Engineer: Which surface of the target does this binder cover?

Analyst: It covers a mostly helical patch in the C-terminal half of a CtsR family transcriptional regulator from a Bacillota bacterium. Leucines, isoleucines and valine make much of the patch hydrophobic, with polar and charged residues among and around them. The structures and binding effects here are all computed estimates, and only experiments could confirm them.

Engineer: The target sequence is: MASLADLIESYIKQQLRRSENQAIAISRAQLAELFSCVPSQINYVLTTRFTMERGYMIESRRGGGGYIRIVRVDKSDRPRMAEQLLLEIGDEISESQAEQFLASFRELGVLSDKQKRVIRALLQRETAQIGQGRARLRASLLRSLVILIMQCNNENEV

The starting design, a 92-residue minibinder, is: MSLEERFEEIRKLAKSNEMKFYFKALKLFSKSLIDVLGIDEDLALEVMKKQIEKYKKEVEELEEDVSKDEKIEKLLELGLEFIRDVLERSKQ

Co-folded model of the target and the binder:
């Protein structure tokens, strides 16, 4: 009746409930060892059972290393988390930093996949011909575009 | 007259929800160009007004059977035309 995926999911959810900040950091290898399974099974559980639609966000730090951070995100907290993320956009950002922000806004449900692609293209196109001030313009435009979309998405909110 | 007051005069041209979104996008783009690149206020506002007039019908036709995502996509693409027009004119 209970699958291996169900057992892994239950374990992760239990660890999240016991967490003080509704987040855990864990190695895919450690999970695979604990459940005597292959890492691809862990990835399957993470991508199918811990989605933004189900109230979770998965954060990878600096390109990998086997550790991930799983965060429980209540739908009621997403607007506030998005506003906090906007404050983290500094005065200047690189193209790589802009992509990281776009991915995070996508995970929070602020942006659709289409909107992320449009903003990426717009930022690349409009800053490509700028020498001095490119990183500053990129930050300013990214912040403005996300604010616009958040306001459009929040039709009945202040 | 302050920059914000000048924007407000242009905002009165935006009657529909789509035009209001488009105006707000152009306003934010204008402020970025002015504040970050030092683009002349008069130039940015002149182009902004022309862009709103130029694309009024196209924006107003984004009403039925077009998803919110597609409307946002289109309106942001029109904002791209504004940025390019300002940058071209600033080169003389």
């Amino acid at each position: 009746m209970a699958s291996l995926a169900d057992l892994i999911e239950s374990y992760i959810k239990q660890q999240l409930r016991r967490s003080e900040n509704q987040a855990i950091a864990i190695s895919r290898a450690q999970l695979a060892e604990l459940f005597s399974c292959v890492p691809s099974q862990i990835n399957y559980v993470l991508t199918t059972r811990f989605t933004m639609e189900r109230g979770y966000m998965i954060e990878s730090r600096r390109g990998g290393g086997g550790y991930i951070r799983i965060v429980r995100v209540d739908k009621s907290d997403r607007p506030r988390m998005a506003e906090q993320l906007l404050l983290e956009i500094g005065d200047e950002i690189s193209e790589s930093q802009a992509e990281q922000f776009l991915a995070s806004f996508r995970e929070l449900g602020v942006l659709s996949d289409k909107q992320k692609r449009v903003i990426r293209a717009l930022l690349q196109r409009e800053t490509a011909q700028i020498g001095q001030g490119r990183a500053r313009l990129r930050a300013s435009l990214l912040r403005s575009l996300v604010i616009l979309i958040m306001q459009c998405n929040n039709e009945n909110e202040v | 007259m302050s920059l914000e007051e000048r924007f407000e005069e242009i905002r009165k041209l935006a009657k529909s929800n789509e035009m209001k979104f488009y105006f707000k996008a152009l306003k934010l783009f204008s402020k970025s160009l002015i504040d970050v690149l030092g683009i002349d206020e008069d130039l940015a506002l002149e182009v902004m007004k022309k862009q709103i007039e130029k694309y009024k019908k196209e924006v107003e036709e984004l009403e039925e059977d077009v998803s919110k995502d597609e409307k946002i996509e289109k309106l942001l693409e029109l904002g791209l035309e504004f940025i390019r027009d300002v940058l071209e004119r600033s080169k003389q």

How do they fit together?

Analyst: The binder uses its second and fourth helices. From helix 2, F21, L28 and F29 lie against the target helix carrying L141, S144, L145, L148 and C152. Helix 4 runs past the target's Q115 and V118 toward E126.

Engineer: The first variant is D35→L + D69→S. On the binder, D35 in helix 2 only grazes the target's R136, while D69 in helix 4 hydrogen-bonds to the target's S112 and Q115. What happens?

Analyst: The pair is predicted to weaken binding, and the starting design remains the incumbent. The model cannot place this variant with confidence, so there are no new contacts to read. Serine may fail to replace the aspartate's hydrogen bonds, or losing an acid near R136 may matter, but the edits cannot be separated.

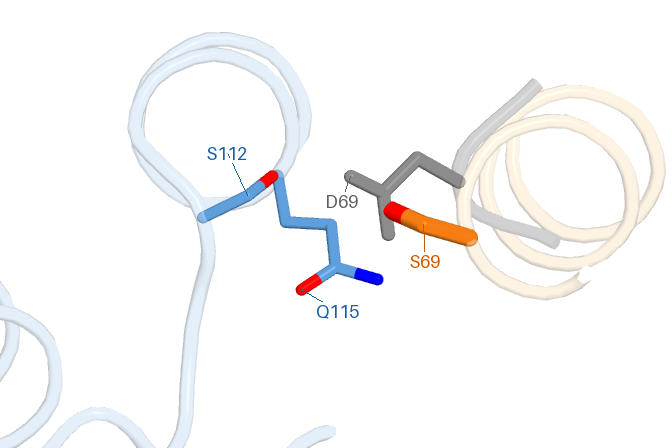
The binder's D69→S is shown by target S112 and Q115, with the old side chain in gray, the new one in orange and target residues in blue. Only one of the repeated predictions is pictured each time, with dashes for its possible hydrogen bonds; some don't hold up in repeat predictions, and the text doesn't count them.

Engineer: What about S90→A? That serine, near the end of helix 4, has no lasting contact with the target.

Analyst: It is predicted to be harmless, with no gain either, so the incumbent stays. Alanine makes no lasting contact in its place, which probably explains the indifference.

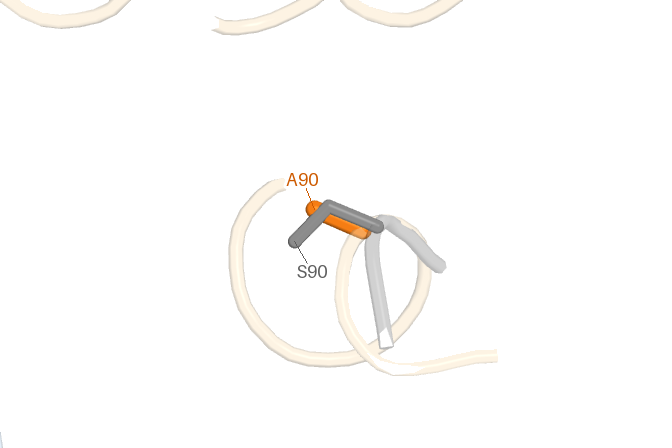
The binder's S90→A is shown, with no target residue near enough to draw.

Engineer: L37→A shortens a helix 2 leucine that rests against I130, in a loop of the target.

Analyst: The calculation disfavors it, and it is dropped. No reliable arrangement of the complex emerges. Alanine presumably cannot reach I130, so a hydrophobic contact would be lost.

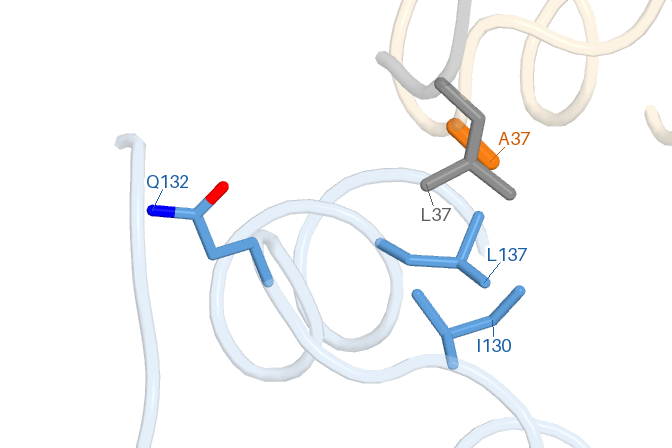
The binder's L37→A is shown with target I130, Q132 and L137.

Engineer: In helix 4, I83 lies against the target's E126. How does I83→K fare?

Analyst: It is predicted to be harmful and is not kept. The binder's placement becomes uncertain. Lysine beside glutamate suggests a salt bridge, but the target's L137 and L141 are also nearby, and a charge may be costly in such hydrophobic company.

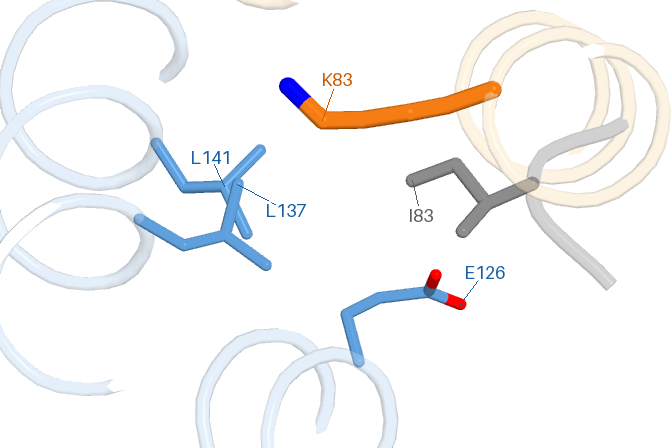
The binder's I83→K is shown with target E126, L137 and L141.

Engineer: Now D69→Q alone, replacing the aspartate that bonds to the target's S112 and Q115.

Analyst: This is predicted to weaken binding, so D69 stays. There is no trustworthy model of the new contacts. Glutamine can form hydrogen bonds, but it is longer and neutral. Neither it nor serine has a carboxylate, so the site may prefer that group, though the serine variant also carried another edit.

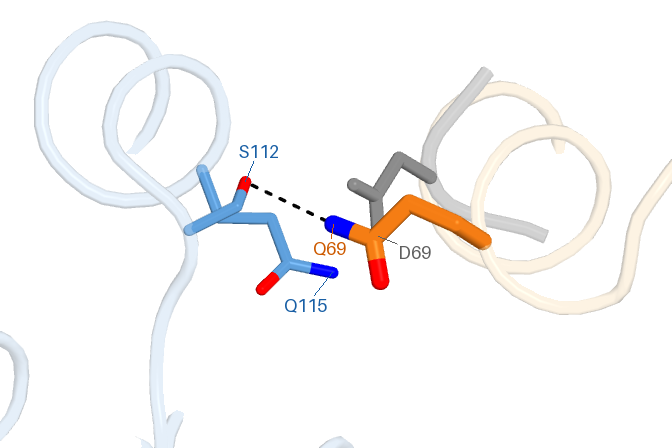
The binder's D69→Q is shown with target S112 and Q115.

Engineer: K24→A trims a helix 2 lysine that just brushes the target's L148 and Q151.

Analyst: The edit is disfavored by the calculation, and the incumbent holds. The complex is left without a dependable geometry, and the lysine's faint contacts do not explain why.

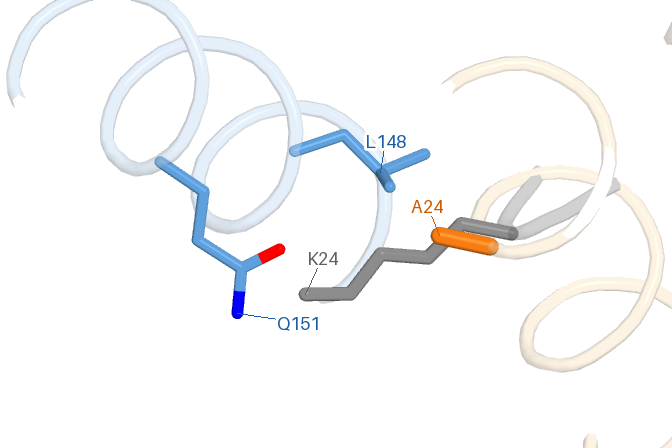
The binder's K24→A is shown with target L148 and Q151.

Engineer: K68 in helix 4 touches the target's C152 and hydrogen-bonds to its backbone. What does K68→R do?

Analyst: Predicted binding is essentially unchanged, and lysine is retained. Arginine preserves both interactions with C152, also touches the target's N153 and N156, and hydrogen-bonds to N156. Those additions lie toward the target's tail, where exposed polar contacts may be worth little because water competes for them.

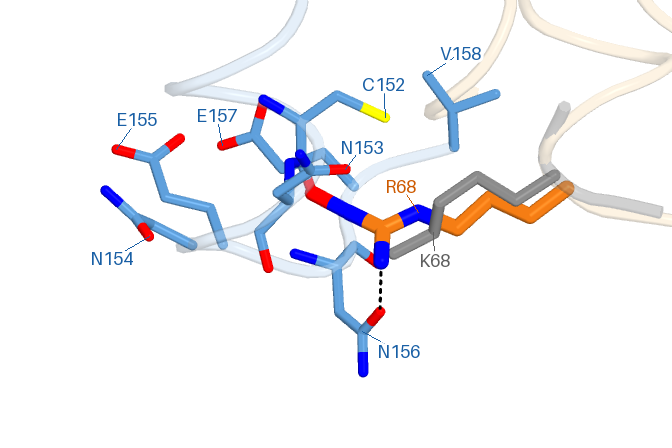
The binder's K68→R is shown with the target stretch from C152 to V158.

Engineer: Next is S32→V + L76→V. S32 in helix 2 hydrogen-bonds to the target's S140, and L76 in helix 4 sits against the target's V118 and L145.

Analyst: Together they are predicted to be harmful, and neither goes forward. The model finds no convincing fit. Valine has no hydroxyl to offer S140, and it has less reach than leucine at position 76. Either loss, or both, could be responsible.

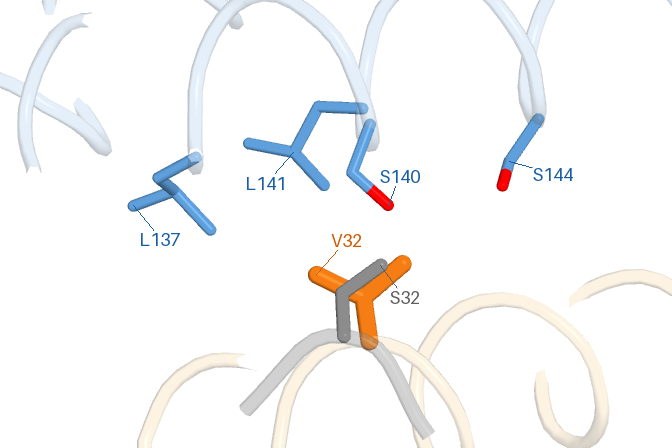
The binder's S32→V is shown with target L137, S140, L141 and S144.

Engineer: K24→F puts an aromatic ring where the lysine skims the target's L148 and Q151.

Analyst: It is predicted to weaken binding, so K24 remains. Again the docking is too uncertain to describe. With both a small and a large nonpolar replacement disfavored, lysine's charge or flexibility may matter more than its size.

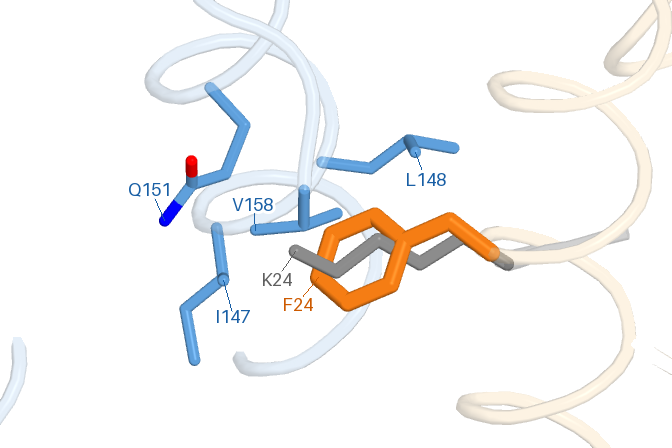
The binder's K24→F is shown with target I147, L148, Q151 and V158.

Engineer: And L37→V, at the leucine touching the target's I130?

Analyst: The calculation disfavors this edit, leaving the starting design in place. It yields no well-defined complex. Valine and alanine are both nonpolar but shorter than leucine, which suggests that the position needs reach as well as hydrophobicity.

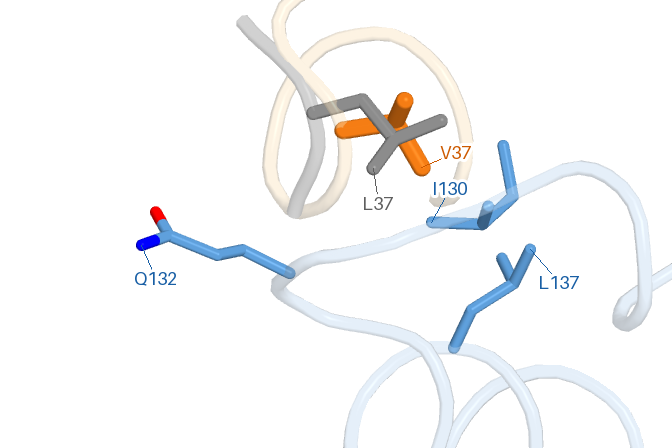
The binder's L37→V is shown with target I130, Q132 and L137.

Engineer: Consider A25→M + K91→Q. A25 in helix 2 scarcely reaches the target's L148, and K91, at the end of helix 4, has no persistent target contact.

Analyst: This variant is predicted to strengthen binding and becomes the incumbent, with both edits carried forward. M25 settles against L148, while the binder's L28 loses its contact there. Q91 stays clear of the target. Elsewhere, binder K68 gains a hydrogen bond to target N153, binder I72 meets target Q115, and binder I83 meets target L141. Methionine may be filling space that alanine leaves empty, but no variant tests it apart from K91→Q.

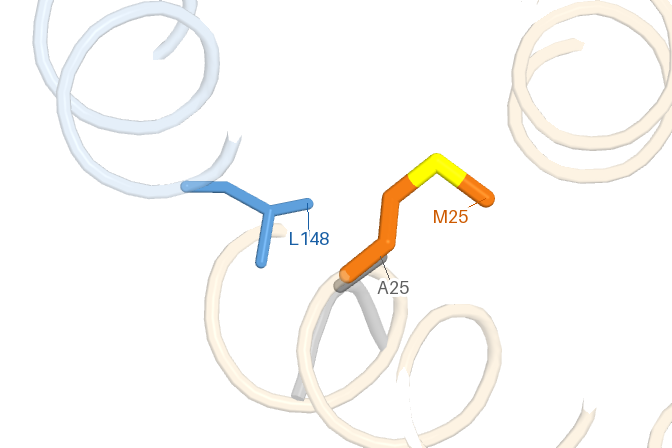
The binder's A25→M is shown with target L148.

Engineer: On that background, E73→D shortens a helix 4 glutamate that leans on the target's V118.

Analyst: It is predicted to weaken binding sharply and is discarded. Aspartate touches the target's K114 instead of V118, and binder K68 picks up target N156. The charge is the same, so length is the likely issue: glutamate's extra methylene can cover the valine. That alone may not account for so large an effect.

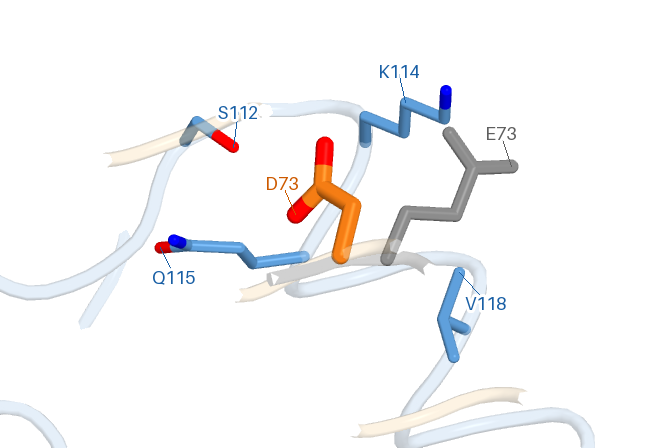
The binder's E73→D is shown with target S112, K114, Q115 and V118.

Engineer: V36 in helix 2 contacts the target's R136 and L137. What comes of V36→I?

Analyst: The edit is predicted to be helpful and joins the incumbent. Isoleucine keeps both contacts and extends to the target's G133. Binder M25 now also reaches target L145, and binder L76 reaches target I119. Glycine has no side chain, so it plausibly leaves room that one extra carbon can fill.

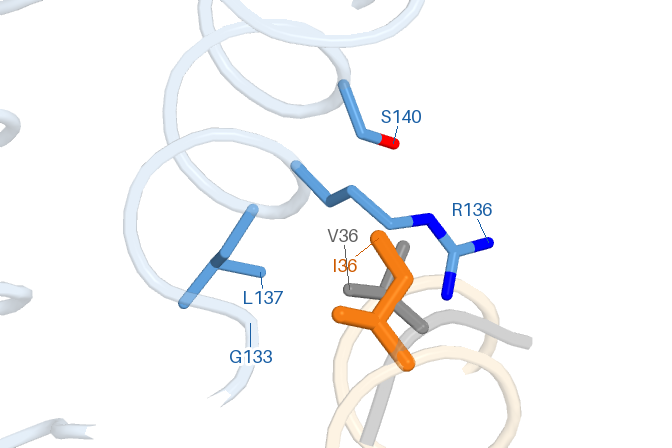
The binder's V36→I is shown with target G133, R136, L137 and S140.

Engineer: L80→R puts a charge in helix 4, where the incumbent's leucine lies against the target's L122 and E126.

Analyst: It is predicted to strengthen binding greatly, making this the new incumbent. Arginine keeps both contacts, adds the target's A121 and forms a salt bridge with E126. Its hydrocarbon stem probably stands in for leucine while its tip pairs with the acid. It does come close to the target's positively charged R125, but the binder's R84 no longer does. Binder D69 also regains a hydrogen bond to target S112.

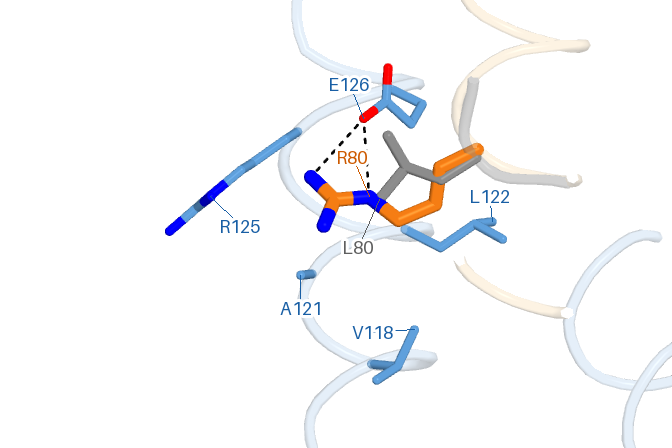
The binder's L80→R is shown with target V118, A121, L122, R125 and E126.

Engineer: What about L33→M, at a helix 2 leucine that now rests on the target's L137?

Analyst: The calculation is neutral on it, so leucine stays. Methionine only grazes L137, suggesting that this contact can loosen somewhat at little cost.

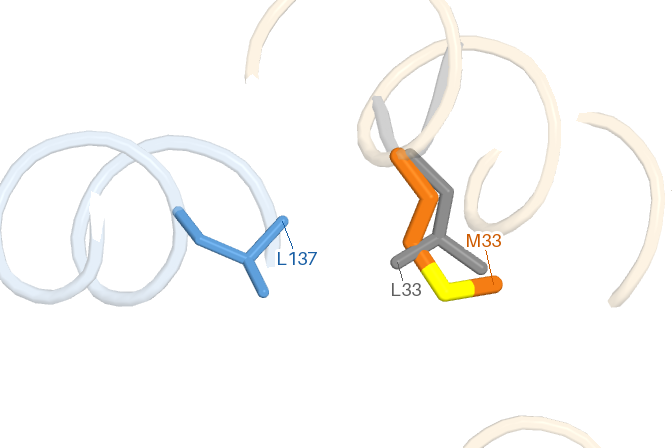
The binder's L33→M is shown with target L137.

Engineer: E18→S + F21→W changes the start of helix 2. E18 is marginally in contact with the target's V158, while F21 nestles against the target's L148, I149, C152 and V158.

Analyst: Predicted binding stays about level, and neither edit is adopted. S18 remains at the fringe of V158. Tryptophan keeps L148 and V158 and hydrogen-bonds to the L148 backbone, but gives up I149 and C152. Binder L76 gains target L145, while binder D69 loses its bond to target S112. These gains and losses may cancel, though the separate effects of the edits are unknown.

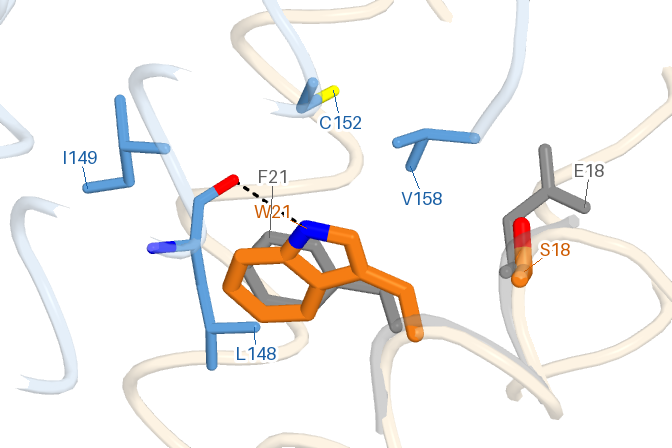
The binder's F21→W, made together with E18→S, is shown with target L148, I149, C152 and V158.

Engineer: L28→I moves the branch point of a helix 2 leucine that touches the target's S144.

Analyst: It is predicted to make no real difference, and the incumbent stands. Isoleucine holds S144 and adds target L148, while binder I83 loses target L141. This looks like an even exchange between similar side chains.

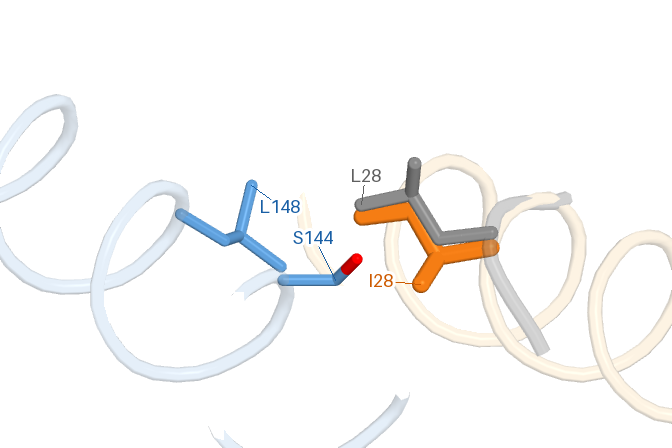
The binder's L28→I is shown with target S144 and L148.

Engineer: Which design comes out best overall?

Analyst: It is the one carrying A25→M + V36→I + L80→R + K91→Q. It is predicted to bind far more strongly than the start, and its interface is modelled with confidence.

Its sequence is: MSLEERFEEIRKLAKSNEMKFYFKMLKLFSKSLIDILGIDEDLALEVMKKQIEKYKKEVEELEEDVSKDEKIEKLLELGREFIRDVLERSQQ

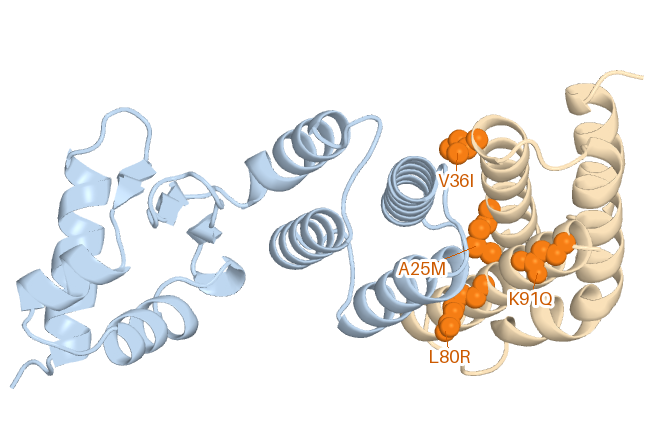
The final complex is shown with the target in pale blue, the binder in pale orange and the side chains that differ from the start as orange spheres.

Engineer: So what does this target want from a binder?

Analyst: The predictions favor broad hydrophobic coverage with well-placed charges. On helix 2, binder F21, M25 and F29 cover the target's L141, L145, L148 and I149, though methionine's benefit is seen only alongside K91→Q. Isoleucine at binder position 36 reaches target G133, and position 37 appears to need leucine's length to meet target I130. On helix 4, binder I72, L76 and I83 extend the nonpolar face.

Among charged binder residues, the calculation strongly favors arginine at 80, which spans the target's L122 and pairs with E126 alongside binder R84. It also prefers glutamate at 73 over target V118, aspartate at 69 by target S112 and Q115, and lysine at 24, which in the final model forms a salt bridge with target E157.

The edits to avoid, according to the predictions, are shortening 37 or 73, putting lysine at 83, making 24 nonpolar, swapping 69 for glutamine, and placing valines at 32 and 76 together. The conservative swaps tried at 28, 33, 68 and 90 are tolerated, but bring no predicted gain.